# Designing a minibinder against an Anaerococcus DUF2750 protein

The target is a DUF2750 domain-containing protein from Anaerococcus, possibly represented here by a single domain.

Target sequence: MENFKKYTIEDLSPEPLFIVDISWNNKGLKVSLESESGLDKIGILFDETVYLYQDTAEFCKPSWDIDSESDYYPFYYSEKSDMIDRLKEDVDHVRDDEIIHFVIIGLDDVVDVLTTDLPKIFKL

Starting minibinder, 64 residues: HSEREREIELPGNYRALVRYDELYQPWYATIWNVDRDYGITIKVEPTEEQVLAFIEQFKRKNGL

Here is the predicted structure of the unmutated complex.
């Protein structure tokens, strides 16, 4: 993924994570992740403007290889992406907005979030 | 556009567009509210049945 940087959090286990819930309410968009063991649980809260999210099943995302645990890292972001460009083409009033494309790589699916600010990440 | 695209009206001024991408062969469900310019939800799955099931889940989670 060109132009994407890792969003670093402290003490993240190398164990792969599943995206187990995506909730959008008046407090924001919350994405919940768990390891297969259930011992690692992570919440991600987008509490600023979210333009969209896209949840893509693993078999529909050909650019990502999930078979290697040694190279797995779940959180990336960029200020430049094709998804941002398409949003700005389709929605005139956001053309001049500074938009962040945040990517959450789960074992079964990938979530893309277009938003104005980096999320808060917390262990549950 | 192709006949593999249809728009579904949902309660609460929500709309859903179900479409098939013939190039990559996944199904998309795009859900938005006609009163808002953002807050778009997109689900991408291998089958139409899966994206239709997602729309039903969305309705349940949002009390629609």
């Amino acid at each position: 993924m060109e132009n994407f940087k890792k969003y670093t959090i402290e003490d993240l286990s190398p164990e792969p994570l599943f995206i187990v819930d995506i909730s959008w309410n008046n407090k924001g968009l919350k994405v919940s992740l768990e390891s297969e063991s259930g011992l690692d649980k992570i919440g991600i809260l987008f509490d600023e403007t979210v333009y969209l999210y896209q949840d893509t099943a693993e078999f529909c995302k050909p650019s990502w290889d999930i078979d290697s645990e040694s190279d797995y890292y779940p959180f990336y972001y960029s200020e430049k992406s094709d998804m941002i460009d398409r949003l700005k083409e389709d929605v005139d009033h956001v053309r001049d907005d500074e938009i962040i494309h945040f990517v959450i790589i789960g074992l079964d699916d990938v979530v893309d979030v277009l938003t104005t600010d980096l999320p808060k990440i917390f262990k549950l | 556009h192709s006949e593999r695209e249809r728009e579904i009206e949902l309660p609460g001024n929500y709309r859903a567009l179900v479409r098939y991408d013939e190039l990559y062969q996944p199904w998309y469900a795009t859900i938005w509210n006609v009163d808002r310019d953002y807050g778009i939800t997109i689900k991408v799955e291998p089958t139409e049945e899966q994206v239709l099931a997602f729309i039903e889940q969305f309705k349940r989670k949002n009390g629609l």

The site centers on the target strand from Y51 to A57, with a second strand (D21 to W24) and helical residues such as C60 and H93 nearby. The binder's fourth strand pairs with the first of these through backbone hydrogen bonds from I40, I42 and V44.

Every structure here, and every gain, loss or tie, is computed rather than measured. Each mutant is made from and compared with the parent, the best design up to that point.

## 1. Y38T+I40M

Binder loop residue Y38 rests against target T49 and Y51, while I40 pairs with the target strand and touches its L52. With Y38T+I40M, the binder is expected to bind about as tightly. T38 touches only Y51, and M40 keeps the contacts of isoleucine. Binder G39 gains a backbone hydrogen bond to target V50 while I42 loses target L52, so the changes may offset one another.

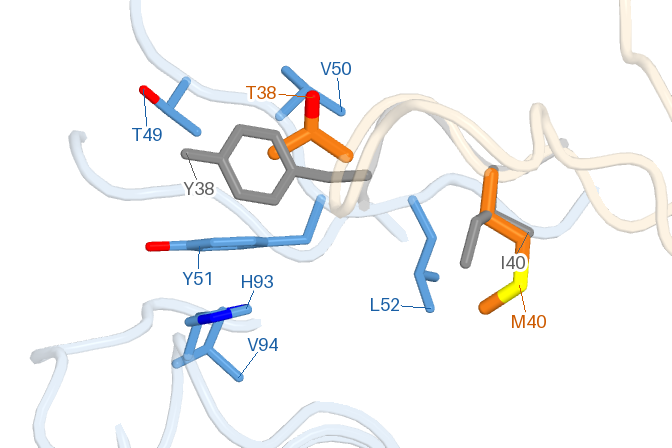
Y38T and I40M near target T49, Y51 and L52, with old side chains gray, new ones orange and target residues blue. Each close-up shows one of several predicted models, with close polar atoms joined by dashes; a bond that most other predictions lack is treated as absent in the text.

## 2. P26V

P26, in the binder's third strand, lies against target C60. For this binder, P26V is predicted to help binding, and the mutant becomes the parent. Valine still touches C60. Binder D37 and G39 gain hydrogen bonds to target H93 and V50, respectively, while Y38 loosens from target T49. Valine suits a strand better than proline does, which may settle the binder's sheet.

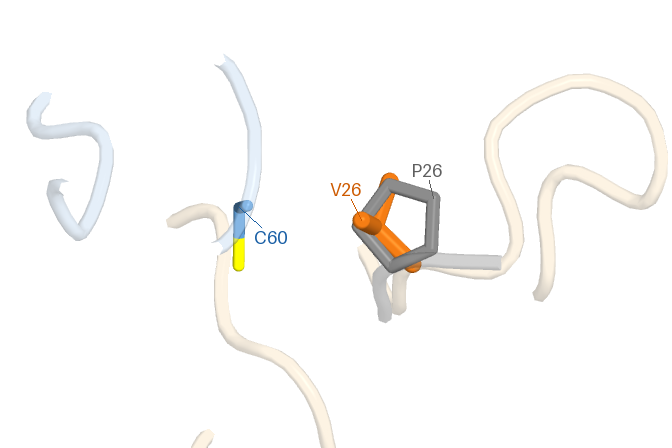
P26V beside target C60.

## 3. D37H+T41D

Binder loop residue D37 touches target V91 and hydrogen-bonds to H93; strand residue T41 leans on target Y53. The D37H+T41D mutant loses much of its predicted affinity, and no reliable bound structure emerges. Removing the carboxylate near H93 or placing one against the Y53 ring could each be responsible.

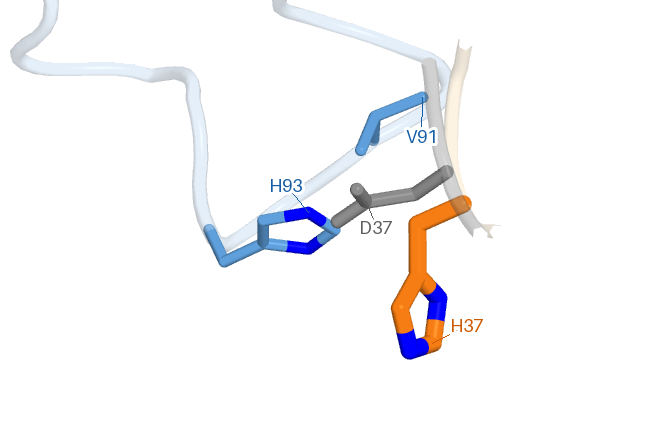
D37H near target V91 and H93.

## 4. D37N+V44I

This mutant changes D37, the partner of target H93, along with binder strand residue V44, which nestles against target Q54, T56 and C60. Calculations indicate that the pair strongly disfavors complex formation. N37 retains the hydrogen bond but loses V91. I44 loses C60, and binder P46 shifts from C60 to target F59. The lost charge, the extra bulk or both may be at fault.

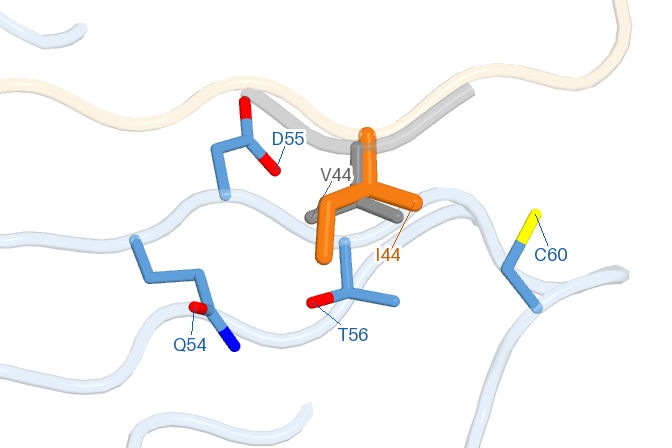
V44I among target Q54, D55, T56 and C60.

## 5. Y38F+K43A

Binder Y38 now only grazes target T49, V50 and Y51, whereas K43, on the pairing strand, forms a salt bridge with target D55. With Y38F+K43A, the binder is expected to bind far less tightly. The complex cannot be modelled with confidence. Losing the salt bridge seems a likelier cause than losing a hydroxyl, but this mutant cannot separate them.

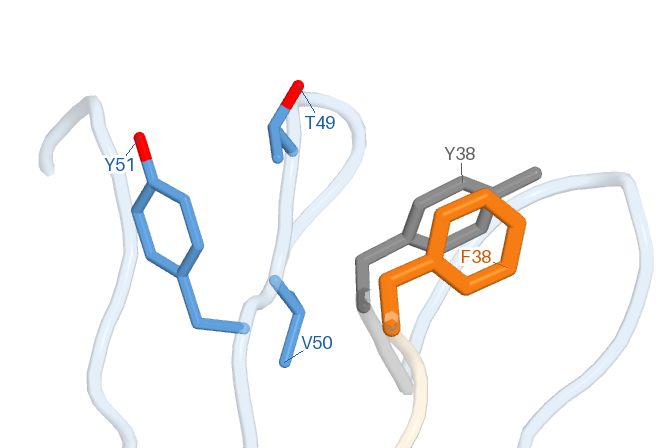
Y38F near target T49, V50 and Y51.

## 6. D37L

Here binder D37, which contacts target V91 and H93, changes alone. D37L greatly hinders predicted binding. Leucine scarcely reaches H93, which binder Y38 now touches instead. Its side chain cannot hydrogen-bond, so the position probably needs a polar partner for the histidine. All the replacements so far also remove a negative charge, which may matter too.

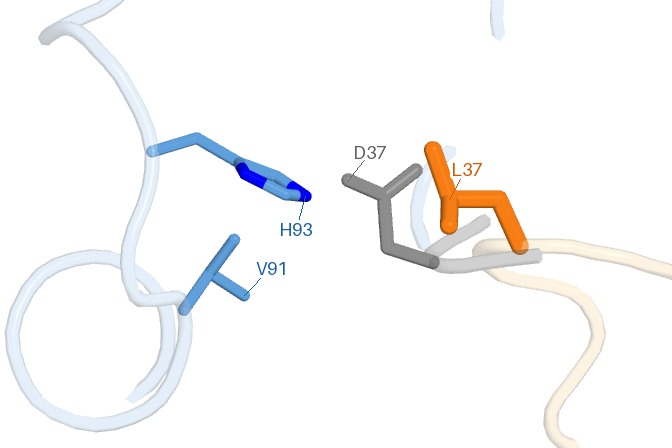
D37L near target V91 and H93.

## 7. T41M

Binder T41 touches only Y53 on the target. The T41M mutant gains predicted affinity and becomes the parent. Methionine keeps Y53 and also reaches target W24. A long, flexible, sulfur-containing side chain fits well against aromatic rings, and it probably covers surface that threonine is too short to reach.

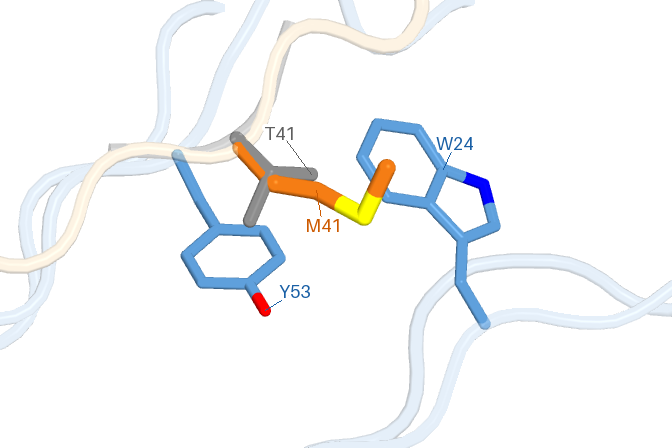
T41M with target W24 and Y53.

## 8. E45I

E45, at the end of the binder's pairing strand, only brushes target A57 and C60. Calculations indicate that E45I strongly disfavors complex formation, leaving no trustworthy placement for the binder. Such faint contacts do not explain the loss, although a branched side chain might disturb the end of the strand.

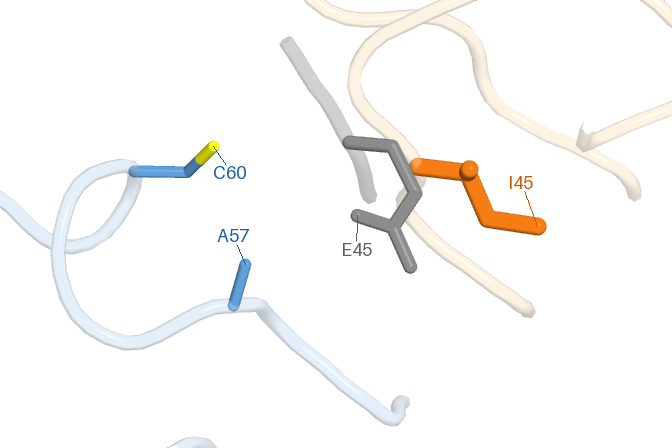
E45I near target A57 and C60.

## 9. K43H

Binder K43 lies against target D55 and pairs with its charge. With K43H, the binder is expected to bind less tightly. Histidine still touches D55 and adds a hydrogen bond to target Y53, but the salt bridge disappears, as does the hydrogen bond from binder K61 to the backbone of target I22. A shorter, mostly neutral side chain apparently cannot replace lysine.

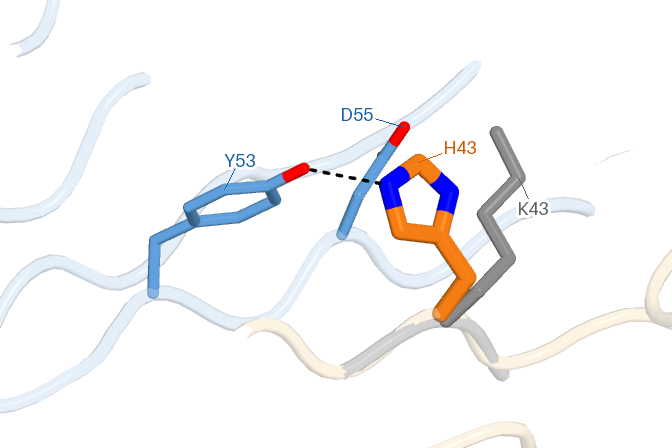
K43H with target Y53 and D55.

## 10. F54L

F54, in the binder's helix, makes only glancing contact with target Y53. For this binder, F54L is predicted to hinder binding severely, and no convincing complex forms in the model. That slight contact hardly explains the result. The phenyl ring may instead hold the binder's helix against its own sheet.

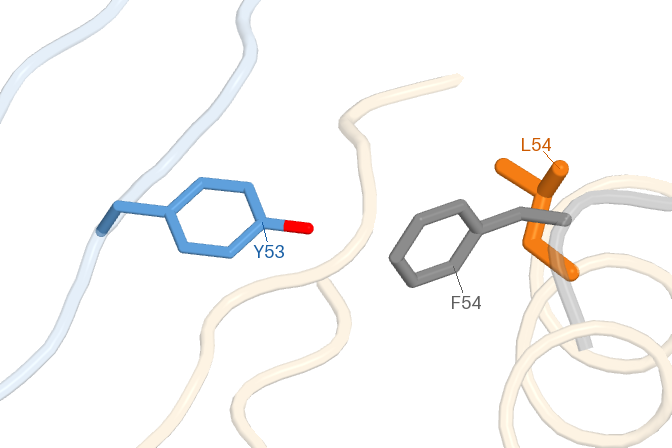
F54L near target Y53.

## 11. G39F+K43D

Binder loop residue G39 makes backbone hydrogen bonds to target V50 and Y51, and K43 bridges to target D55. The G39F+K43D mutant suffers a large predicted loss of affinity, with no dependable bound structure. Aspartate should repel D55, and phenylalanine may crowd the place where the backbones meet. Either could suffice.

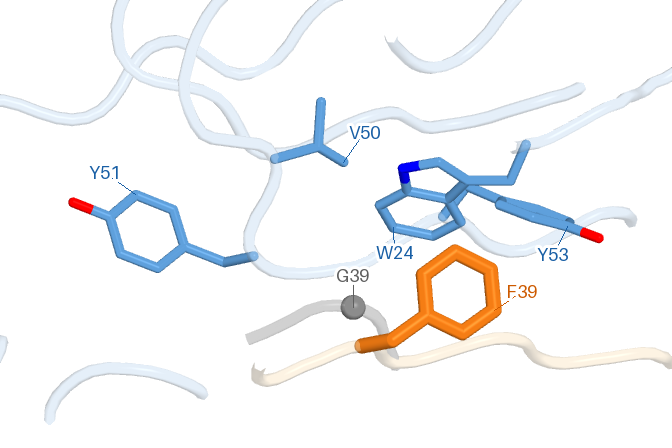
G39F, with the mutant laid onto the parent's pose, near target W24, V50, Y51 and Y53.

## 12. I40F+E45A

Binder I40 pairs with the backbone of target Y51 and Y53 and touches L52; E45 skims target A57 and C60. Calculations indicate that I40F+E45A favors complex formation, and both mutations pass into the new parent.

F40 keeps the old contacts and extends to target L87 and V91. Binder Y38 settles against target T49, Y51 and V94, although G39 loses its bond to V50. A45 remains as peripheral as glutamate. Fuller coverage of a hydrophobic patch is the likely benefit, but neither mutation is tested alone.

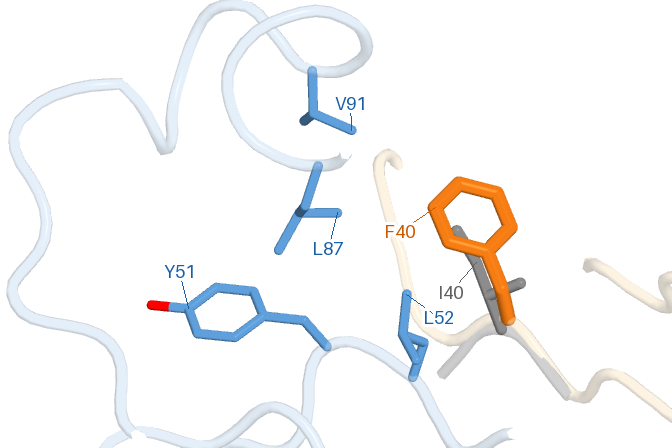
I40F among target Y51, L52, L87 and V91.

## 13. F54Y+K61Y

In the binder's helix, F54 now rests on target Y53, and K61 forms a salt bridge with target D21 and a hydrogen bond to the I22 backbone. With F54Y+K61Y, the binder is expected to bind much less tightly. Y54 hydrogen-bonds to Y53, but Y61 finds no lasting partner. The new bond apparently cannot make up for the lysine, and the hydroxyl at 54 may carry its own cost.

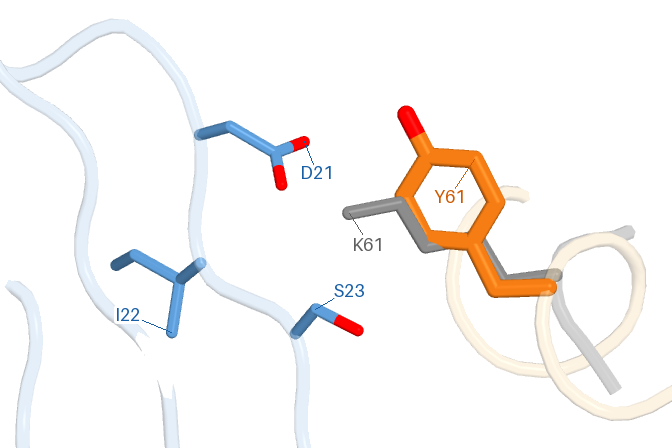
K61Y near target D21, I22 and S23.

## 14. K61V

Binder K61, which holds target D21 and I22, now changes alone. K61V hinders predicted binding. Like tyrosine, valine makes no stable target contact, suggesting that this position needs lysine's reach and charge. The loss is milder than with F54Y+K61Y, so either F54Y adds harm or tyrosine is the poorer replacement at 61.

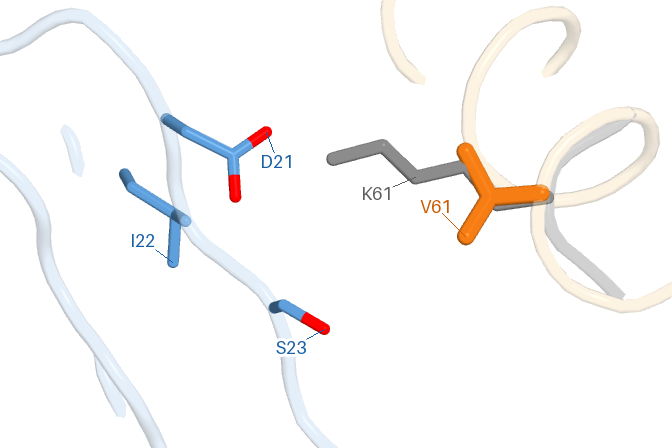
K61V near target D21, I22 and S23.

## 15. F40I+F54I

Binder F40 covers target L52, L87 and V91, and F54 meets target Y53. The F40I+F54I mutant loses much of its predicted affinity and cannot be placed reliably on the target. Earlier parents tolerate isoleucine at 40, so suspicion falls mainly on position 54, where leucine also fares badly. Both mutations may contribute.

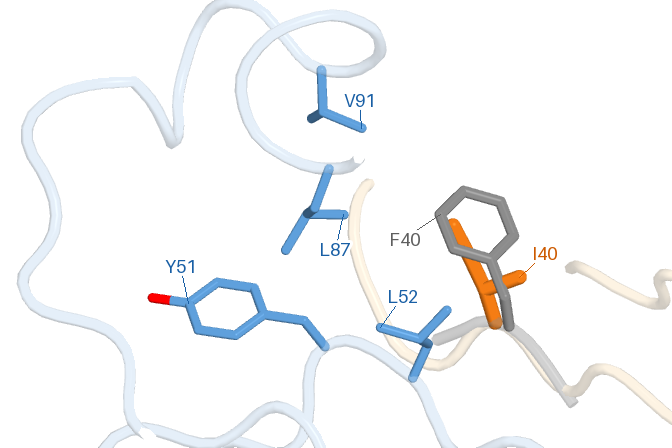
F40I among target Y51, L52, L87 and V91.

## 16. M41L+V44I

Binder M41 spans target W24 and Y53, while V44 sits against target Q54, T56 and C60. Calculations indicate that M41L+V44I strongly disfavors complex formation. L41 keeps both aromatic partners, but I44 again loses C60. Farther away, binder Y38, F40 and K61 lose target V94, V91 and I22, respectively. Isoleucine may be too large at 44 and shift the binder, though V44I is never tested alone.

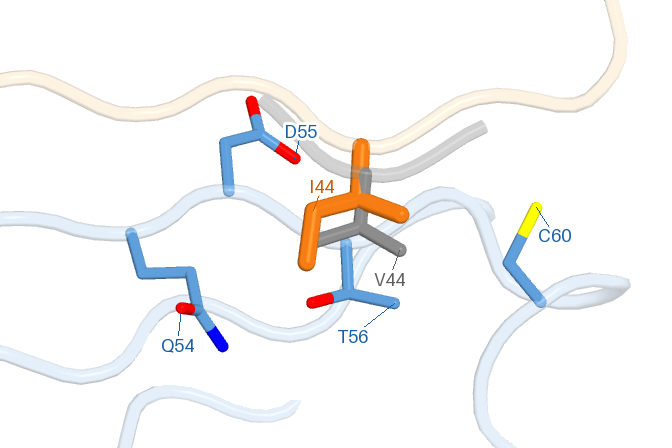
V44I among target Q54, D55, T56 and C60.

## 17. K43A

This mutant changes only binder K43, the salt-bridge partner of target D55. With K43A, the binder is expected to bind far less tightly, and its position on the target becomes uncertain. This mutation could therefore account for the Y38F+K43A result by itself. Together with histidine and aspartate, it points to a need for positive charge here.

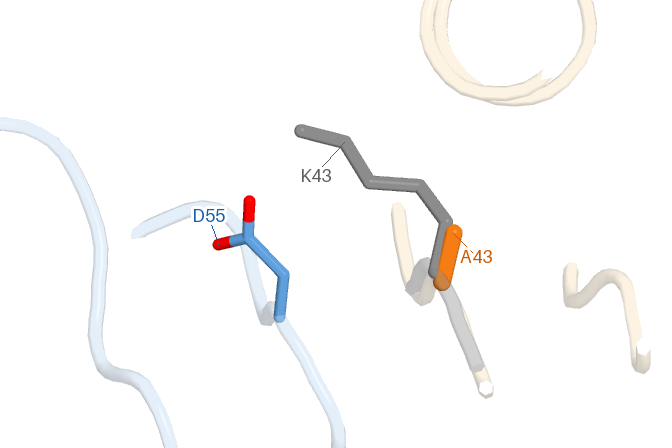
K43A beside target D55.

## 18. T30I+Y38F

T30, in the binder's third strand, has no persistent target contact, while Y38 touches target T49, Y51 and V94. For this binder, T30I+Y38F is predicted to be roughly binding-neutral, and the parent stands. I30 stays clear of the target and F38 keeps tyrosine's partners, suggesting that the hydroxyl at 38 is dispensable.

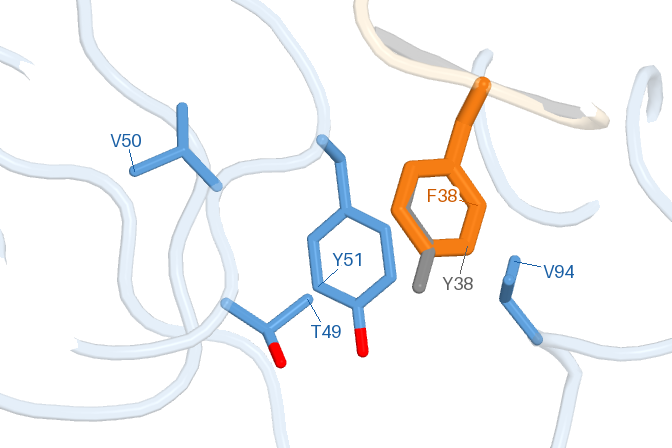
Y38F near target T49, V50, Y51 and V94.

## What the target wants from a binder

The best design is mutant 12, carrying P26V+I40F+T41M+E45A. It is predicted to bind far better than the starting design, with a confidently modelled interface.

Best design: HSEREREIELPGNYRALVRYDELYQVWYATIWNVDRDYGFMIKVAPTEEQVLAFIEQFKRKNGL

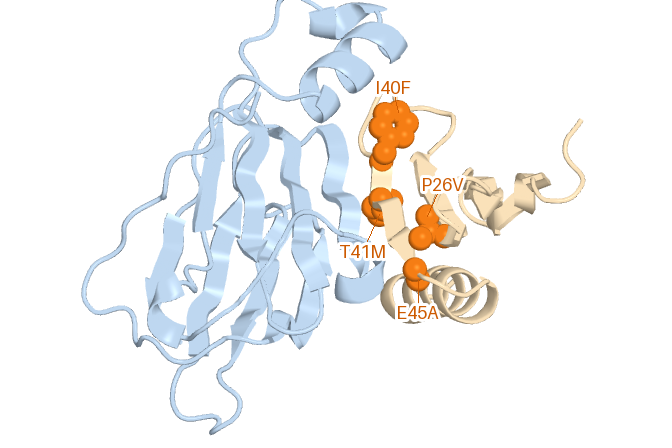
The whole final complex, with the target pale blue, the binder pale orange and side chains that differ from the start shown as orange spheres.

The predictions favor a binder whose residues 39 to 44 pair with the target backbone from Y51 to A57. Along this stretch, they favor methionine at 41 against target W24 and Y53 and, probably, phenylalanine at 40 against target L52, L87 and V91. Binder I42, never varied, touches target L52 and Q54. Valines at 26 and 44 suit the surface around target C60, while position 38 appears tolerant.

The favored polar anchors are binder K43 opposite target D55, K61 opposite target D21, and D37 beside target H93. The predictions argue against removing these charges, replacing binder F54, or placing isoleucine at 45, where alanine is accepted. Added bulk at 39 or 44 and aspartate at 41 also look unfavorable, although that evidence comes only from double mutants.